A binder for this site has to cover greasy valine, leucine, methionine and alanine side chains, mostly on helices, while also accommodating the histidines and arginines beside them. Burying nonpolar surface is usually favorable, but burying a polar group without a partner is costly. The target is an HPr family phosphocarrier protein from Lentisphaerota, possibly one domain of it, and the binder is a 115-residue nanobody. Every structure and binding verdict here comes from computation rather than experiment.

Target sequence: MASKTVTIQNPHGIHVRPAMLIVKATQGYSGTITVCRPGETEINLNSALALMALALRLGDTVTVCVNGPDEKQKCNEISELIASKFDFPDT

Starting nanobody: QVQLQESGGGLVQAGGSLRLSCAVSGIISDDETMYWYRQAPGKQRELVAIIDFDGETVYADSAKGRFTISRDNTKNTVYLQMDNLKPEDTAVYYCNAFDSRADYWGQGTQVTVSS

Structure prediction before any mutation:
């Protein structure tokens, strides 16, 4: 299991479009990817609905947990994506 | 103060349709997200559909292809169109608004689907 804690840096938080992009990045991974707020129950990152229910806003922190093949690399990848500035994309 | 009021519930036969409305009164910020939840007797409340401030939508697997969330900002109202209803859709449906300040809930509207 690999884990990493990140801070939301997107100005509008994790709204629908960012949530769908994050979930899309988890598709095809054979292991499990979960996130949680500090002290809260983990949710599986295969569901945009579950991610949206966390109501993550600018400045919130979450912990990403990955269990499976290349879990450390995948954990870093997903963590960086979650901490992206989706509303100000870098082209 | 923000208030949410659901309407449009009722009794319908399986295969039928209903349109739920959530009227929003008061001031919500421009970045609000609107949610429809449902809770069947003896079950946990579950998220059914989401519509973002951009008009982007997300649906639960149980709702995909049958339910459509939409909003009319001129009427400050969010809708849930429910088609091809099944007995499993029987629940109290709640609308929920979440913005940068607070989490707002309606009182709920009962939907009953008979077989």
């Amino acid at each position: 299991m690999a884990s990493k804690t990140v801070t939301i840096q997107n100005p509008h938080g994790i709204h629908v479009r960012p949530a769908m992009l994050i979930v899309k990045a988890t598709q095809g991974y054979s292991g499990t990817i979960t996130v949680c707020r500090p002290g809260e129950t983990e949710i599986n990152l295969n569901s945009a609905l579950a991610l949206m229910a966390l109501a993550l806003r600018l400045g919130d922190t979450v912990t990403v947990c990955v269990n499976g093949p290349d879990e450390k690399q995948k954990c870093n990848e997903i963590s960086e994506l979650i901490a992206s500035k989706f509303d100000f994309p870098d082209t | 103060q923000v208030q949410l009021q659901e309407s449009g519930g009722g009794l319908v036969q399986a295969g039928g349709s209903l349109r739920l409305s959530c009227a929003v009164s008061g001031i919500i910020s421009d970045d609000e997200t609107m949610y429809w939840y449902r809770q069947a007797p003896g079950k946990q409340r579950e998220l059914v559909a989401i519509i973002d401030f951009d008009g982007e939508t997300v649906y639960a697997d149980s709702a995909k292809g049958r339910f459509t969330i939409s909003r009319d900002n001129t009427k400050n109202t969010v809708y849930l169109q429910m088609d091809n209803l099944k007995p499993e859709d029987t629940a109290v449906y709640y609308c929920n608004a979440f913005d940068s300040r607070a989490d707002y809930w309606g009182q709920g509207t009962q939907v009953t689907v008979s077989s």

Numbering runs sequentially along each chain and follows no antibody scheme. Each variant is built on, and compared with, the best design so far, which I call the template. Mutations are always in the binder.

## Position 53

According to the prediction, F to I at position 53 makes the binder worse at holding the target. In the template, this CDR2 phenylalanine rests against the target's H12 and H15, whereas the variant has no reliable docking arrangement. A flat ring probably suits those histidines better than a branched aliphatic group does. F53 stays.

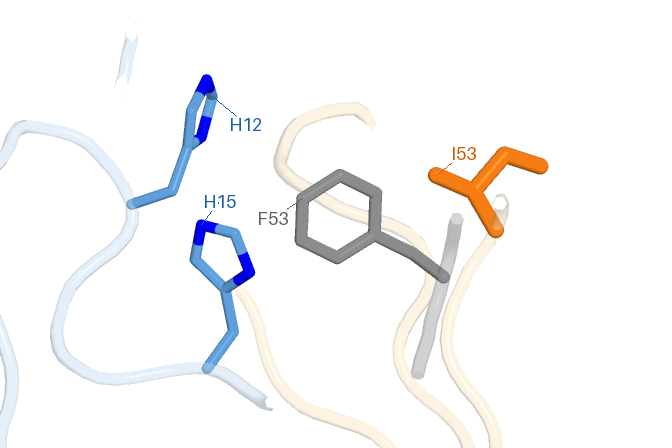
F to I at position 53 beside the target's H12 and H15, with the old side chain gray, the new one orange and target residues blue. Each close-up shows one of several predicted models, with close polar atoms joined by dashes; the discussion ignores those that don't recur across predictions.

## Positions 54 and 56

The variant with D to N at position 54 and E to R at position 56 is classed as affinity-reducing by the prediction. In CDR2, D54 only grazes the target's H15, and E56 lies against its V16. The variant cannot be placed with confidence. Both mutations make the loop more positive near the target's R17, which may be unfavorable, but their effects cannot be separated. Neither is kept.

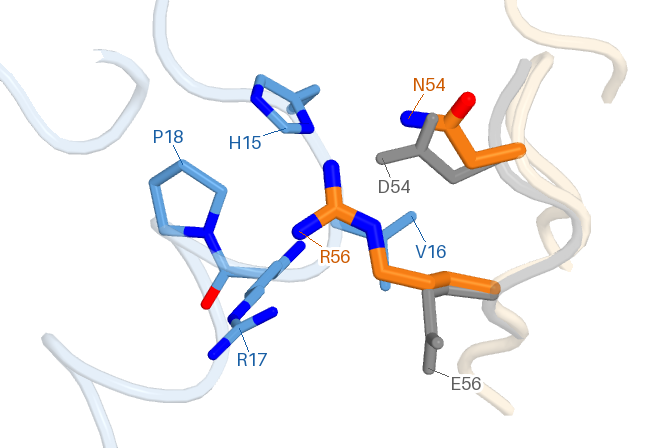
D to N at position 54 and E to R at position 56, overlaid on the template's pose near target H15, V16, R17 and P18.

## Position 33

If we introduce T to A at position 33, we see looser predicted binding. T33, in CDR1, makes only marginal contact with the target's M52, yet the alanine variant has no trustworthy pose. So faint a contact does not explain the loss, though threonine might help shape the loop. T33 remains.

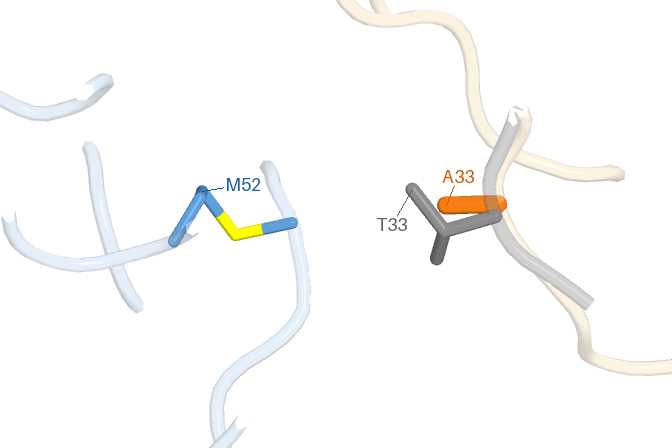
T to A at position 33, overlaid on the template's pose beside target M52.

## Position 52

The model expects D to K at position 52 to weaken the binder's hold. D52, in CDR2, hydrogen-bonds to the target's H15 and to the backbone of V16, and sits snugly against both residues. With lysine, no convincing complex emerges. Its long, positive side chain cannot accept hydrogen bonds as a carboxylate does, which is a plausible cause. The template keeps D52.

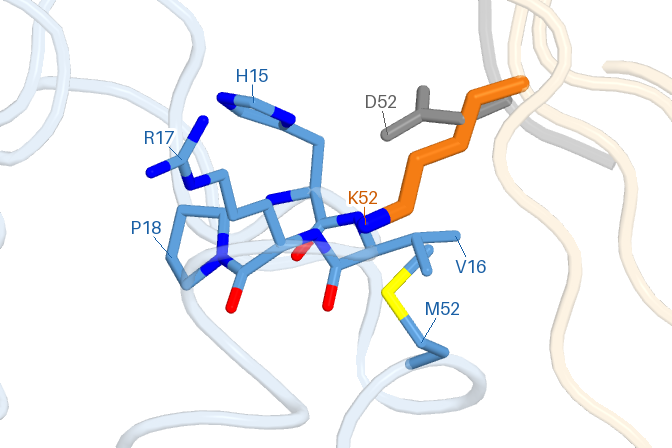
D to K at position 52, overlaid on the template's pose among target H15, V16, R17, P18 and M52.

## Position 35

Y to W at position 35 falls in the affinity-neutral class, as computed. Y35, in CDR1, lies against the target's M52 and hydrogen-bonds to its backbone. Tryptophan gives up that bond but keeps the packing and extends it to the target's A53. The larger ring may make up for the lost polar contact. With no clear gain, the template keeps Y35.

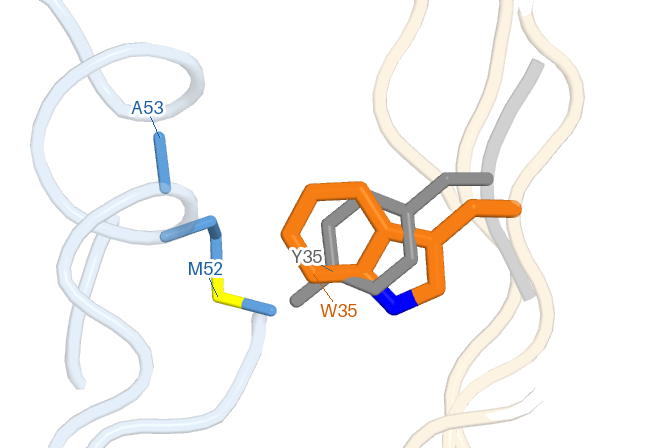
Y to W at position 35, with target M52 and A53.

## Position 52 again

Put in D to V at position 52, and predicted binding loosens. Valine is close to aspartate in size, but it cannot make the hydrogen bonds to the target's H15 and V16 backbone, and the variant's placement is uncertain. This suggests that lysine's length and charge are not the whole problem, and that the aspartate's bonds themselves matter. Valine is dropped.

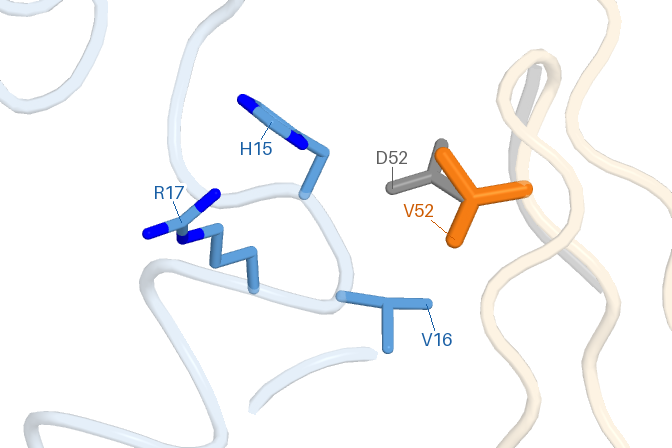
D to V at position 52, overlaid on the template's pose near target H15, V16 and R17.

## An aromatic at position 52

By the prediction, D to F at position 52 leaves the binder less able to hold the target. A ring could in principle pack against the target's H15 and V16, but no dependable pose is found. Like lysine and valine, phenylalanine has no hydrogen-bond acceptor in its side chain, and that shared lack is the simplest reading of all three results. D52 stays.

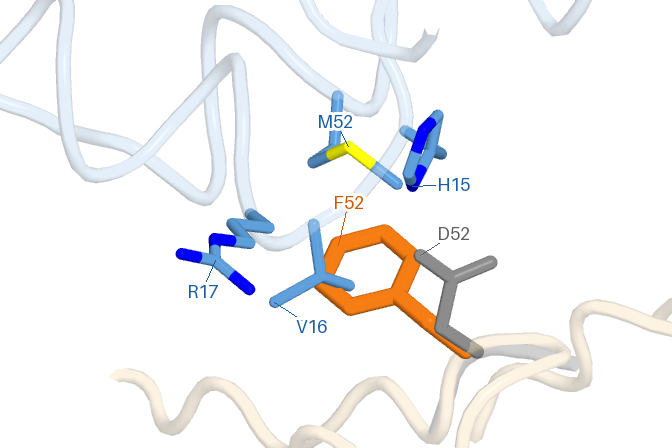
D to F at position 52, overlaid on the template's pose with target H15, V16, R17 and M52.

## Position 50

The mutant with I to N at position 50 is computed to be affinity-reducing. I50, in CDR2, nestles against the target's L49 and M52, and the asparagine variant does not dock convincingly. An amide facing those greasy side chains would probably shed water without finding good hydrogen-bond partners. Isoleucine is retained.

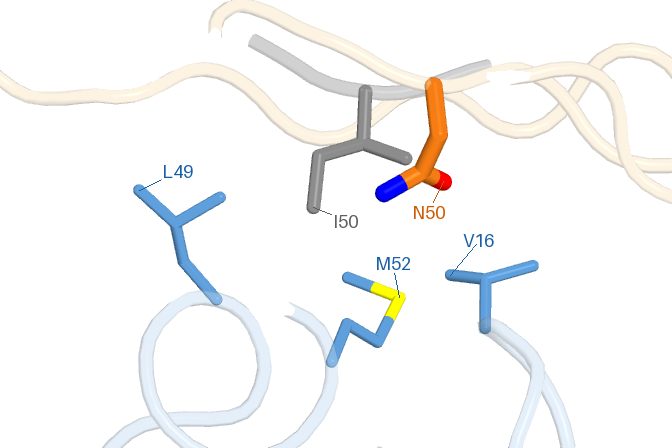
I to N at position 50, with target V16, L49 and M52.

## Positions 31 and 99

With D to V at position 31 and D to Q at position 99, we see steady predicted binding. In the template, D31 in CDR1 touches the target's H12, and the backbone of D99 in CDR3 hydrogen-bonds to the target's R57. Neither new residue holds a consistent contact. Those interactions therefore look dispensable, although the mutations could be offsetting each other. The template is unchanged.

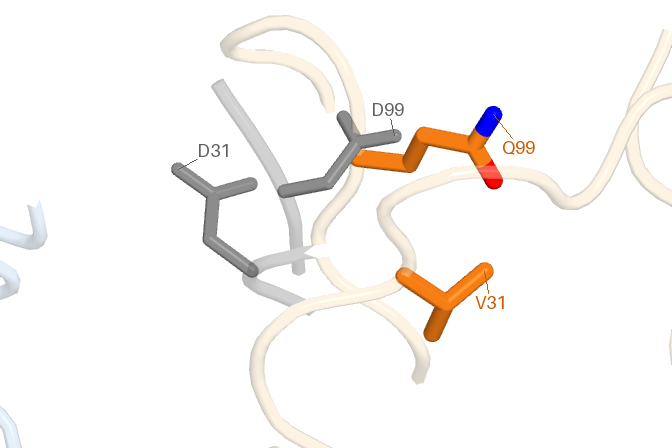
D to V at position 31 and D to Q at position 99, with the old binder overlaid on the new pose and no target residue near enough to draw.

## Positions 52 and 100

Together, D to V at position 52 and S to W at position 100 are predicted to worsen the binder's grip. D52's hydrogen bonds to the target's H15 and V16 are removed, while S100 in CDR3 only brushes the target's R57 to begin with. The complex is left unresolved. Since valine alone is already unfavorable, we learn only that tryptophan does not rescue it. Both are discarded.

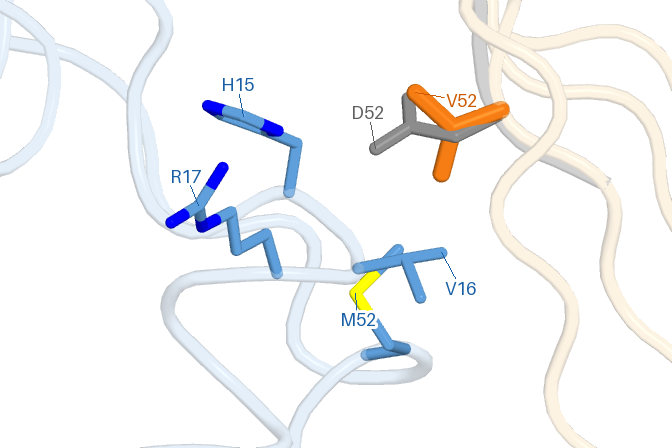
D to V at position 52, overlaid on the template's pose near target H15, V16, R17 and M52.

## Position 58

The prediction classes V to L at position 58 as affinity-enhancing. V58, in CDR2, sits against the target's V16, A48 and L49. Leucine preserves all of that and also reaches the target's M20. Its extra carbon likely lets it cover more of this helical, nonpolar patch without burying anything polar. This variant becomes the template.

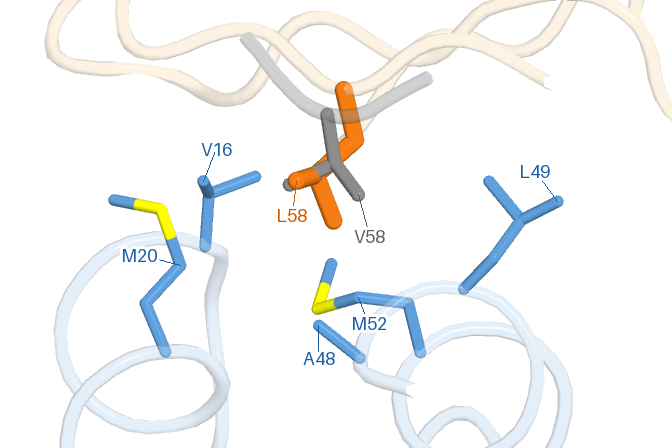
V to L at position 58, with target V16, M20, A48, L49 and M52.

## Positions 53 and 98

If we add F to W at position 53 and F to V at position 98, the model gives tighter binding. F53 lies against the target's H12 and H15, while W53 in this structure contacts only H12. In CDR3, valine touches the target's A55 just as phenylalanine does in the template.

No new contact accounts for the gain, and neither mutation can be credited alone. Tryptophan does keep a flat ring beside the histidines, which the earlier isoleucine does not. Both mutations go into the template.

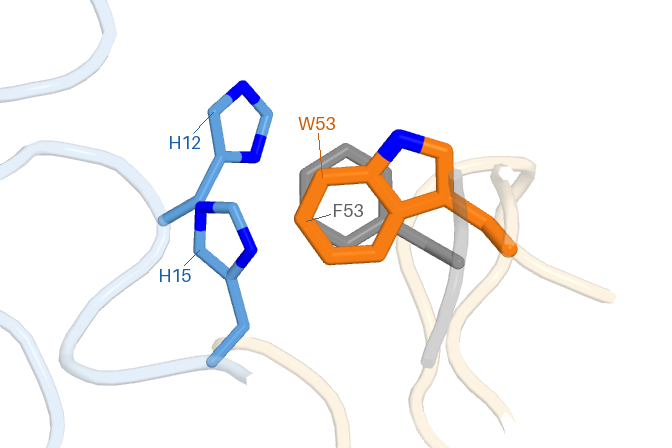
F to W at position 53, with target H12 and H15.

## Position 54

According to the prediction, D to E at position 54 makes the binder better at holding the target. In the current template, D54 has no persistent contact. Glutamate hydrogen-bonds to the target's H15 and forms a salt bridge with its R17. The charge is the same, so the gain probably comes from reach: one more methylene brings the carboxylate to partners that aspartate misses. E54 is carried forward.

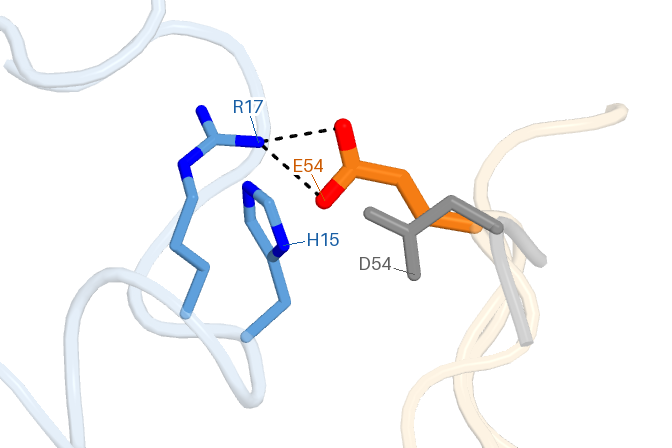
D to E at position 54, with target H15 and R17.

## Positions 33 and 100

The variant with T to I at position 33 and S to V at position 100 is classed as strongly affinity-reducing in the model. T33 just skims the target's H15 and M52, and S100 its R57, yet the variant has no credible pose. These light contacts do not explain so large a drop. Both mutations remove a hydroxyl, and position 33 also fares poorly with alanine, but the blame cannot be assigned. Neither is adopted.

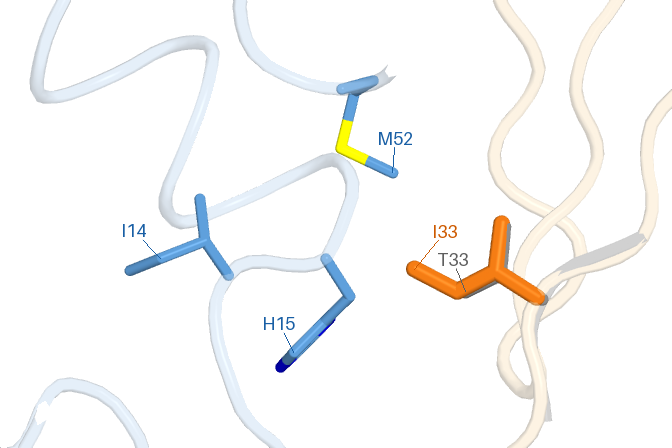
T to I at position 33, overlaid on the template's pose near target I14, H15 and M52.

## Positions 35 and 101

Introduce Y to G at position 35 and R to A at position 101, and predicted binding is far looser. Glycine removes the side chain that covers the target's M52 and bonds to its backbone, whereas R101 in CDR3 hardly meets the target's R57. The model cannot settle on a complex. The lost tyrosine is the likelier cause, though this pair cannot establish that. The template stands.

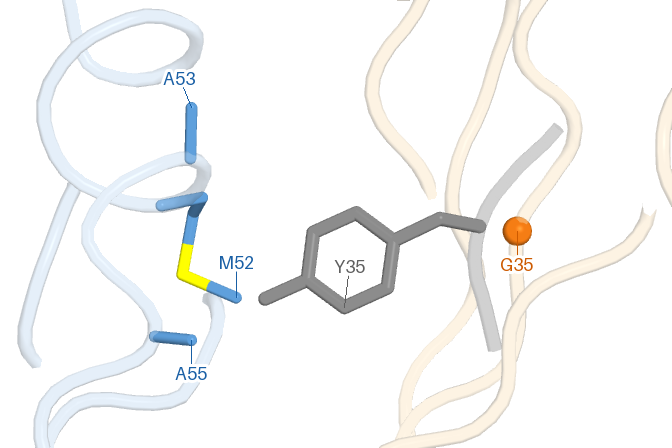
Y to G at position 35, overlaid on the template's pose with target M52, A53 and A55.

## Position 35 again

Y to S at position 35 is predicted to make the binder far worse at holding the target. Serine has a hydroxyl, but it seems too short to stand in for tyrosine: both the hydrogen bond and the packing at the target's M52 disappear. The binder's D52 also stops packing against the target's H15, so the disturbance extends into CDR2. Y35 stays.

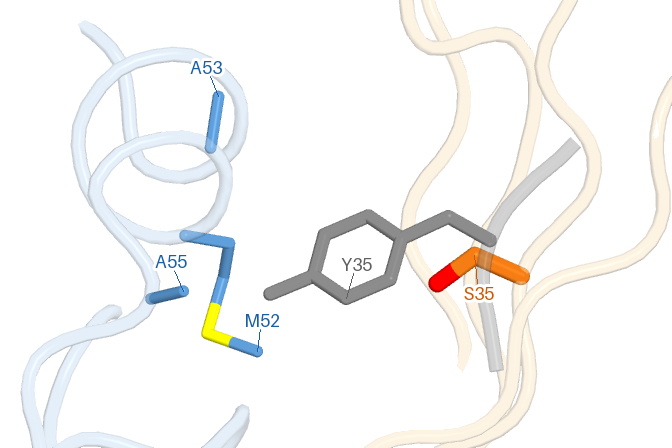
Y to S at position 35, with target M52, A53 and A55.

## An aliphatic at position 35

The computed class for Y to L at position 35 is affinity-reducing, though less severely than for serine. Leucine keeps no stable contact with the target, and the binder's D52 again loses its packing on the target's H15. Since tryptophan is tolerated without the hydrogen bond, the position appears to need a large aromatic ring more than a hydroxyl or simple greasiness. Tyrosine is kept.

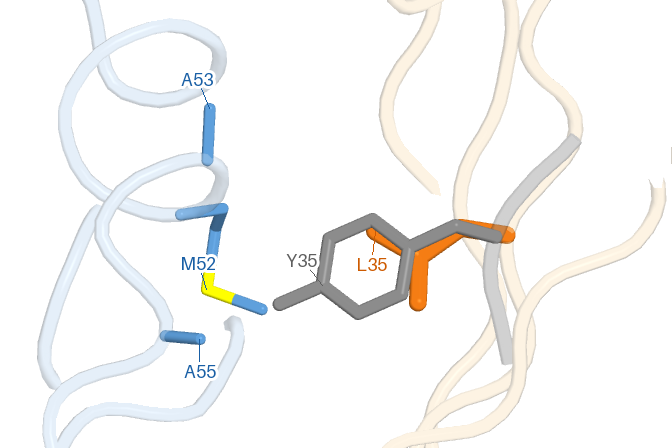
Y to L at position 35, with target M52, A53 and A55.

## What this target wants

The best design carries F to W at position 53, D to E at position 54, V to L at position 58 and F to V at position 98. It is predicted to bind far better than the starting nanobody, with a confidently modelled interface in which W53 touches both H12 and H15 of the target.

Final nanobody: QVQLQESGGGLVQAGGSLRLSCAVSGIISDDETMYWYRQAPGKQRELVAIIDWEGETLYADSAKGRFTISRDNTKNTVYLQMDNLKPEDTAVYYCNAVDSRADYWGQGTQVTVSS

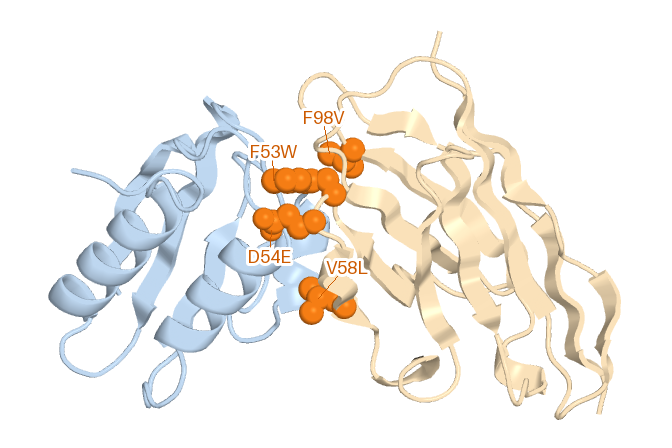
The whole final complex, with the target pale blue, the binder pale orange and the side chains that differ from the start shown as orange spheres.

The predictions favor an interface carried mainly by CDR2 and Y35. On the polar side, they favor aspartate at binder position 52 for the target's H15 and V16 backbone, glutamate at 54 to reach H15 and R17, and an aromatic ring at 53 beside the histidines.

On the nonpolar side, they favor isoleucine at 50 and leucine at 58, supported by framework L47, over the target's V16, M20, A48, L49 and M52. Position 35 does best with tyrosine or tryptophan against the target's M52. CDR3 contributes little direct contact, and valine at 98 is supported only in combination with W53.

The predictions argue against lysine or nonpolar residues at 52, a polar amide at 50, isoleucine at 53, and small or aliphatic residues at 35. With less certainty, they also discourage making CDR2 more positive or replacing T33, whose modest contacts may understate its role.